Mutations in a minibinder against an isochorismatase-like protein

The binder covered a broad surface of an isochorismatase-like domain-containing protein from Pseudomonadota: two stretches of strand, the neighboring loops and nonpolar patches on nearby helices. All structures and binding outcomes were predicted from models of the complex, not measured.

Target sequence: MPHADERELSKQVPDAFCGSFLEMWLRSDGIRQIVIVGVVTNNSIESTARSGGNLGFEVVVAHDACFTFDQKDFFGTPRSAEDVHAMSLANVHGEYATVLSTAQVLQHAAAQ

Starting sequence of the 63-residue binder: MVKEFIEELKKYYGNEEVIELIEKITSLPEDSELNFGAIFVEPEIIKEDGTKEYRLVIRKFKN

In the starting model, binder strand 1 paired with target Q33 to V39, binder strand 2 paired with target D5 to K11, and binder helix 2 lay against target D64, T102 and L106. Each trial was compared with the working design, the best up to that point. Mutated positions are always the binder's.

Trial 1. L28->D + E30->Y + K60->A changed two loop residues and one in strand 2. L28 had touched target L106 and A109, and E30 target P2. K60 had lain across target W25, L26 and I31, forming a salt bridge with target D29. The resulting binder was predicted to grip less firmly and could not be placed reliably. Lost nonpolar contact was a possible cause, and the set was discarded.

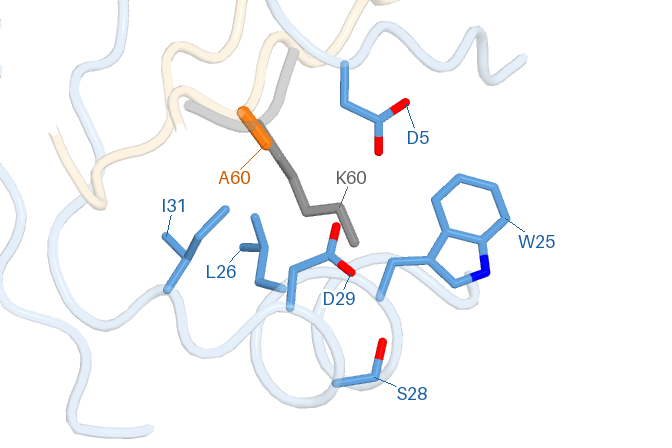
K60->A beside target W25, L26, D29 and I31, with the old side chain gray, the new one orange and target residues blue. Dashes in these pictures mark polar contacts in a single prediction; the text follows the consensus of the predictions, so the two can differ.

Trial 2. Y54->N replaced a strand 2 residue that paired with the backbone of target K11 and rested against target Q12, V13 and P14. With it in place, predicted binding fell, and no dependable complex emerged. A small amide probably could not cover the ring's footprint, so Y54 stayed.

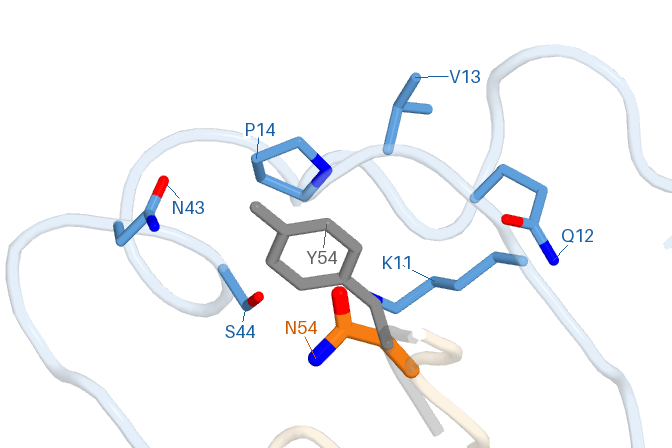
Y54->N near target K11, Q12, V13 and P14.

Trial 3. F36->Y added a hydroxyl to a strand 1 ring lying against target Q33 and V35. It appeared to leave predicted affinity higher and entered the working design. Y36 kept the same partners, while binder V18 and I22 gained contact with target A65. The benefit may have come from this reseating of helix 2.

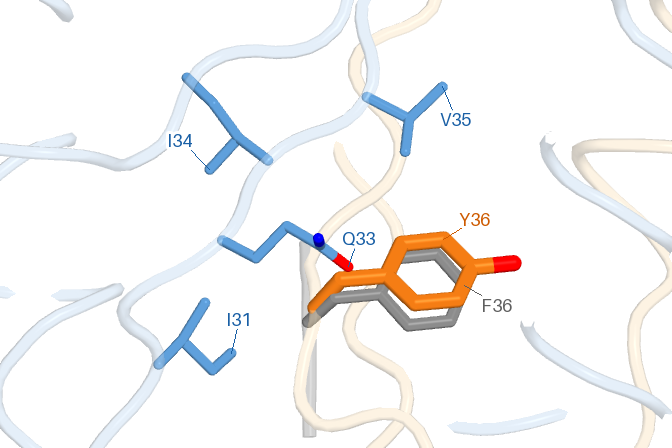
F36->Y beside target Q33 and V35.

Trial 4. I22->M + P29->Y + Y54->L + I58->K altered helix 2, a loop and strand 2. I22 had touched target V37, A65 and F67, Y54 target K11 to P14, and I58 target L9, L22 and W25. P29 had no steady partner. This binder was predicted to grip far less firmly, had no reliable placement and was dropped. Losing the ring at 54 and putting charge in a nonpolar patch at 58 were both plausible causes.

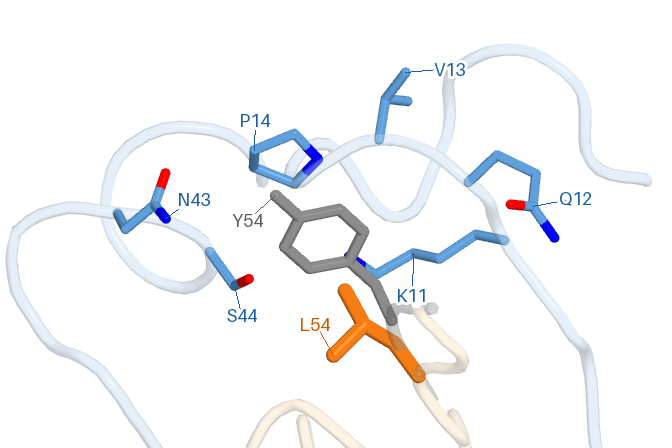
Y54->L near target K11, Q12, V13 and P14.

Trial 5. F40->I exchanged a strand 1 ring, which touched target V37 and G38, for a branched side chain. With this mutation, computed binding fell, and F40 stayed. The complex was too uncertain to show why.

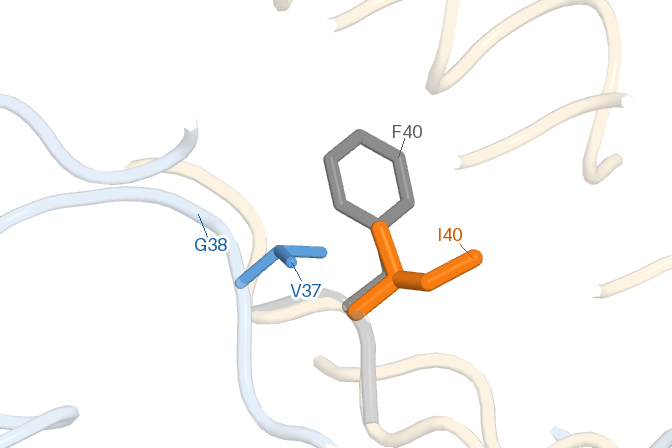
F40->I beside target V37 and G38.

Trial 6. E33->L + E42->L + I58->V removed two charges and shortened a side chain. Loop residue E33 had touched target Q112, E42 in strand 1 had grazed target V39, and I58 had met target L9, L22 and W25. The set seemed to raise predicted affinity and was carried forward. Both leucines made only light contact, and V58 kept target L22 and W25. Shedding charge near nonpolar surface may have helped, although no mutation was isolated.

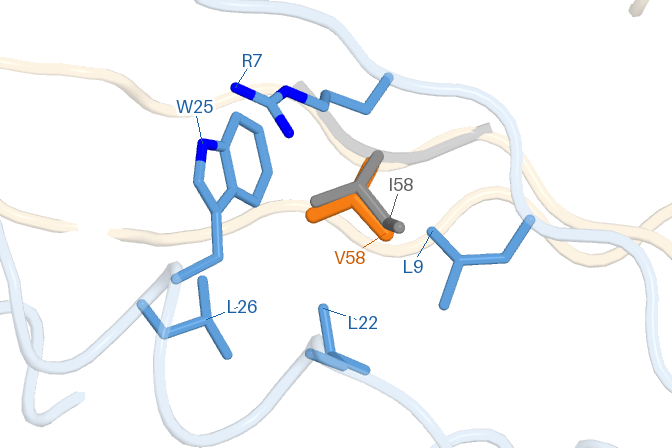
I58->V among target R7, L9, L22 and W25.

Trial 7. K60->E reversed the charge that had paired with target D29. It yielded a binder predicted to grip about as firmly, so the working design was unchanged. E60 sat near the like charges of target D5 and D29, but still touched target W25 and I31 and hydrogen-bonded to W25. The salt bridge therefore appeared dispensable.

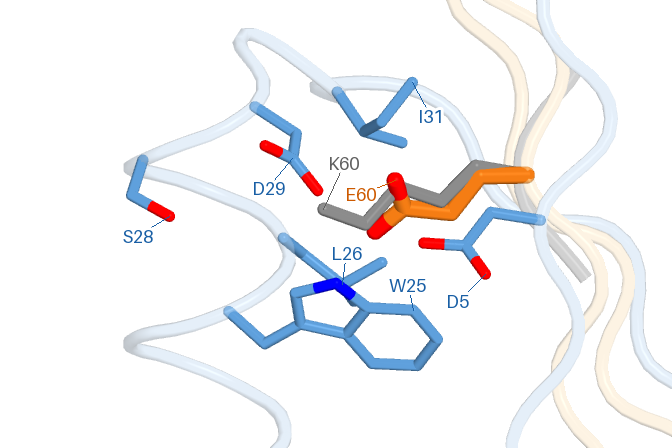
K60->E among target D5, W25, D29 and I31.

Trial 8. Y13->I + F40->I replaced a loop ring touching target F67 and a strand ring touching target V37. With both in place, predicted binding rose, and both were kept. I13 reached target V39 as well as F67, I40 retained target V37, and binder Y12 gained target F69. Since F40->I alone had lowered predicted binding earlier, either Y13->I outweighed it or its effect depended on the surrounding sequence.

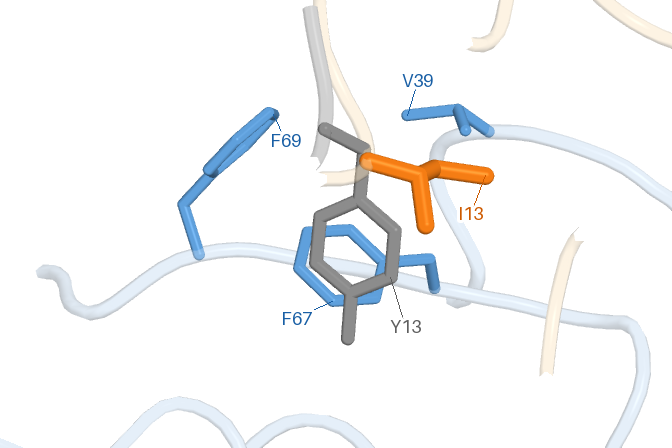
Y13->I near target V39, F67 and F69.

Trial 9. I13->F + E44->Y + R59->A changed residues that had, respectively, touched target V39 and F67, brushed target N43 from strand 1, and formed a salt bridge from strand 2 to target E6. The set appeared to lower predicted affinity and was discarded. F13 lay against target A65 to F67, Y44 found no steady partner, and A59 made only glancing contacts. The lost salt bridge and weakened helix 2 contacts may both have contributed.

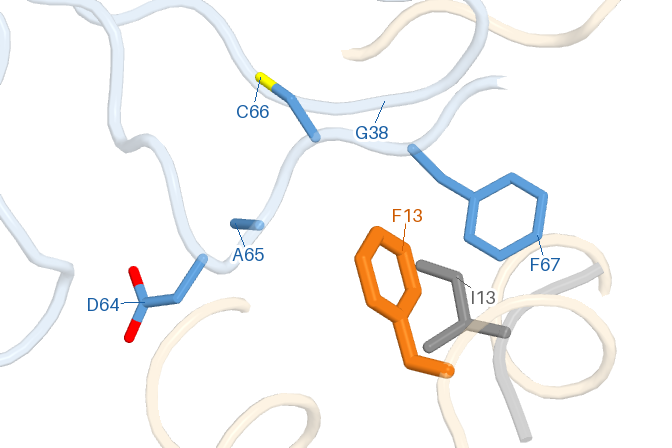
I13->F near target A65, C66 and F67, with the earlier binder overlaid on the new pose.

Trial 10. I25->L + Y36->T changed a helix 2 residue touching target V35, V37 and T102, and the ring against target Q33 and V35. This binder was predicted to grip less firmly and was not kept. L25 retained only target T102, T36 made little contact, and binder G37 lost its backbone bonds to the target. Poorer side-chain coverage probably loosened the strand pairing.

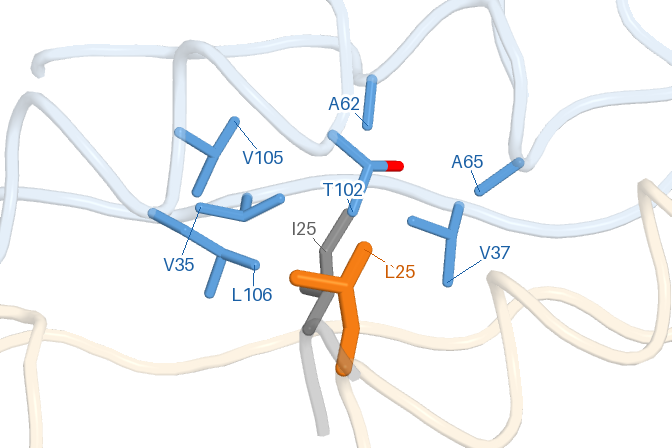
I25->L near target V35, V37 and T102.

Trial 11. S27->E + G37->N + K47->L involved a helix 2 residue without steady contact, a glycine paired with the backbone of target Q33 and V35, and a strand 1 lysine grazing target Q12. With these in place, modelled binding fell, and the working design stood. E27 and L47 had no lasting partners. N37 touched target I31 but lost the bond to target V35, suggesting disturbed pairing.

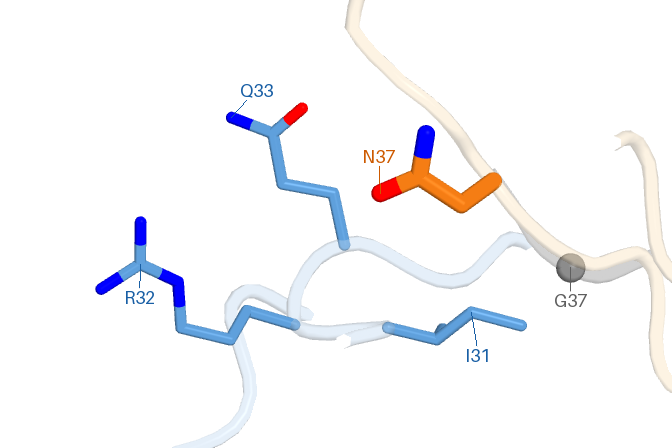
G37->N near target I31, R32 and Q33, with the earlier binder overlaid on the new pose.

Trial 12. M1->Y + Y36->F + K60->S altered the terminal residue against target E6 to E8, the ring against target Q33 and V35, and the lysine across target W25 and I31. Predicted affinity appeared lower, and the set was dropped. Y1 and F36 kept their partners, but S60 retained only a backbone bond to target D5. Uncovering target W25 and I31 was a likely cost, as was reversing trial 3.

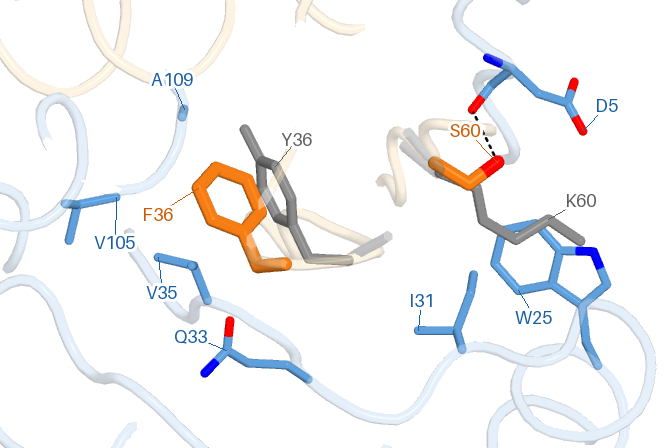
K60->S and Y36->F with target D5, W25, I31, Q33 and V35.

Trial 13. M1->Y + Y12->I + L42->E changed the residue against target E6 to E8, a helix 1 ring touching target F69, and a leucine brushing target V39. The resulting binder was predicted to grip less firmly and was set aside. Y1 added target P2 and E42 gained a backbone bond to target V39, while I12 scarcely reached target F69. These mixed changes did not clearly explain the decline.

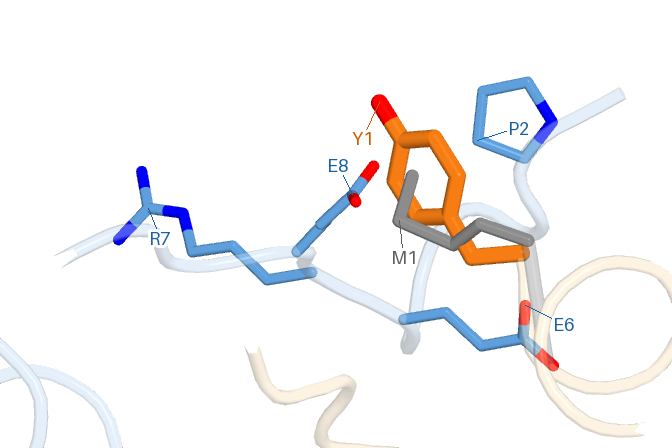
M1->Y beside target P2, E6, R7 and E8.

Trial 14. L33->M + I40->K + K60->G replaced residues touching, respectively, target Q112, target V37, and the patch around target W25. With them in place, predicted binding fell sharply, and none was kept. M33 and G60 made only faint contact, although K40 formed a salt bridge with target E6. Glycine gave up both side-chain coverage and the backbone bond to target D5, probably freeing that end of strand 2.

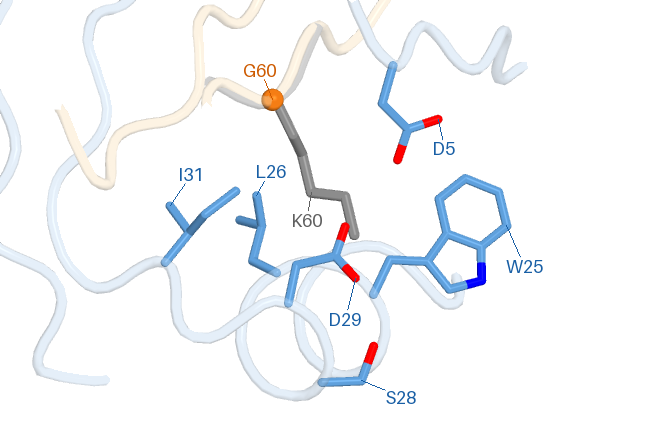
K60->G near target D5, W25, D29 and I31.

Trial 15. K60->L removed the charge paired with target D29 from the side chain spanning target W25, L26 and I31. It appeared to leave predicted affinity higher and joined the working design. L60 kept those nonpolar contacts and the backbone bond to target D5. Together with the other variants here, this suggested that covering the patch mattered more than charge.

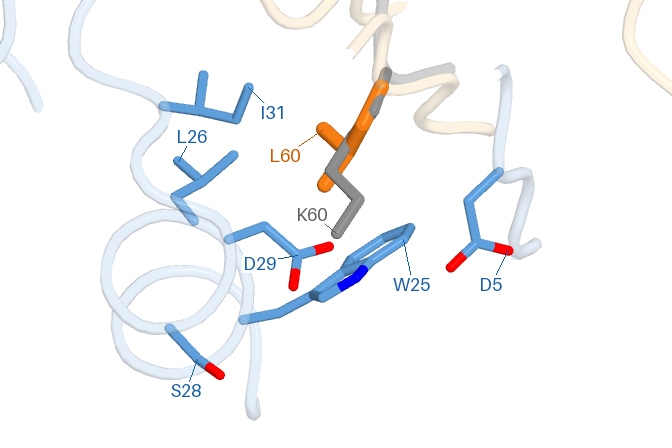
K60->L among target W25, L26, D29 and I31.

Trial 16. V2->I + I13->Y + G37->A + P43->D changed residues contacting, respectively, target E6, target A65, the backbone of target Q33 and V35, and target V39. This binder was predicted to grip more firmly and was kept. I2 and D43 held their partners, and the restored Y13 met target V39, F67 and F69. Strand 1 shifted by one residue, so binder A38, I40 and L42 now paired with target Q33 to V39. Binder L42 lay against target I36, I45 and T48, and binder E44 hydrogen-bonded to target N43 and S44. The new alignment may explain the gain, but no single mutation could be credited.

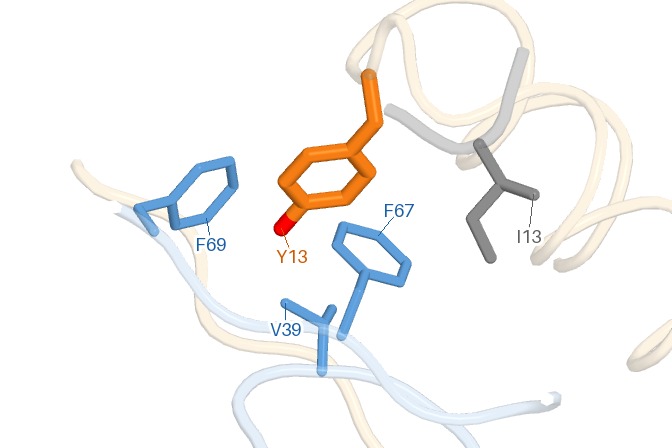
I13->Y near target V39, F67 and F69, with the earlier binder overlaid on the new pose.

The design from trial 16 was the best overall, with a confidently modelled interface and predicted binding far above that of the start. It carried V2->I + E33->L + F36->Y + G37->A + F40->I + E42->L + P43->D + I58->V + K60->L.

Final sequence: MIKEFIEELKKYYGNEEVIELIEKITSLPEDSLLNYAAIIVLDEIIKEDGTKEYRLVVRLFKN

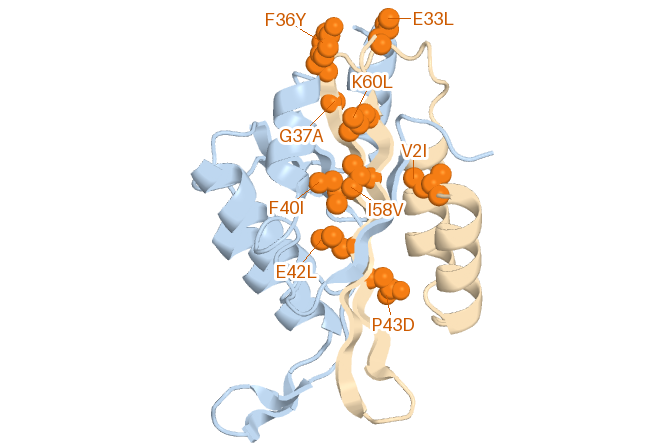
The final complex, with the target pale blue, the binder pale orange and side chains that differ from the start shown as orange spheres.

Overall, the predictions favored two strands paired with the target backbone and supported by nonpolar side chains. On binder strand 2, they favored tyrosine at 54 over target K11 to P14, a branched nonpolar residue at 58 against target W25, and leucine at 60 across target W25 and I31. On strand 1, tyrosine at 36 was preferred, and the final alignment placed nonpolar residues at 40 and 42 and a hydrogen-bonding glutamate at 44. Nonpolar binder residues at 18, 21, 22, 25 and 28 covered target A65, T102, L106 and A109, while either isoleucine or tyrosine at 13 could meet target F67, depending on context.

The predictions disfavored asparagine at binder position 54 and, in combined mutations, very small side chains at 60, threonine at 36, and added charge at 28, 40, 42 or 58. Designs that loosened the strand pairing without rebuilding it also fared worse.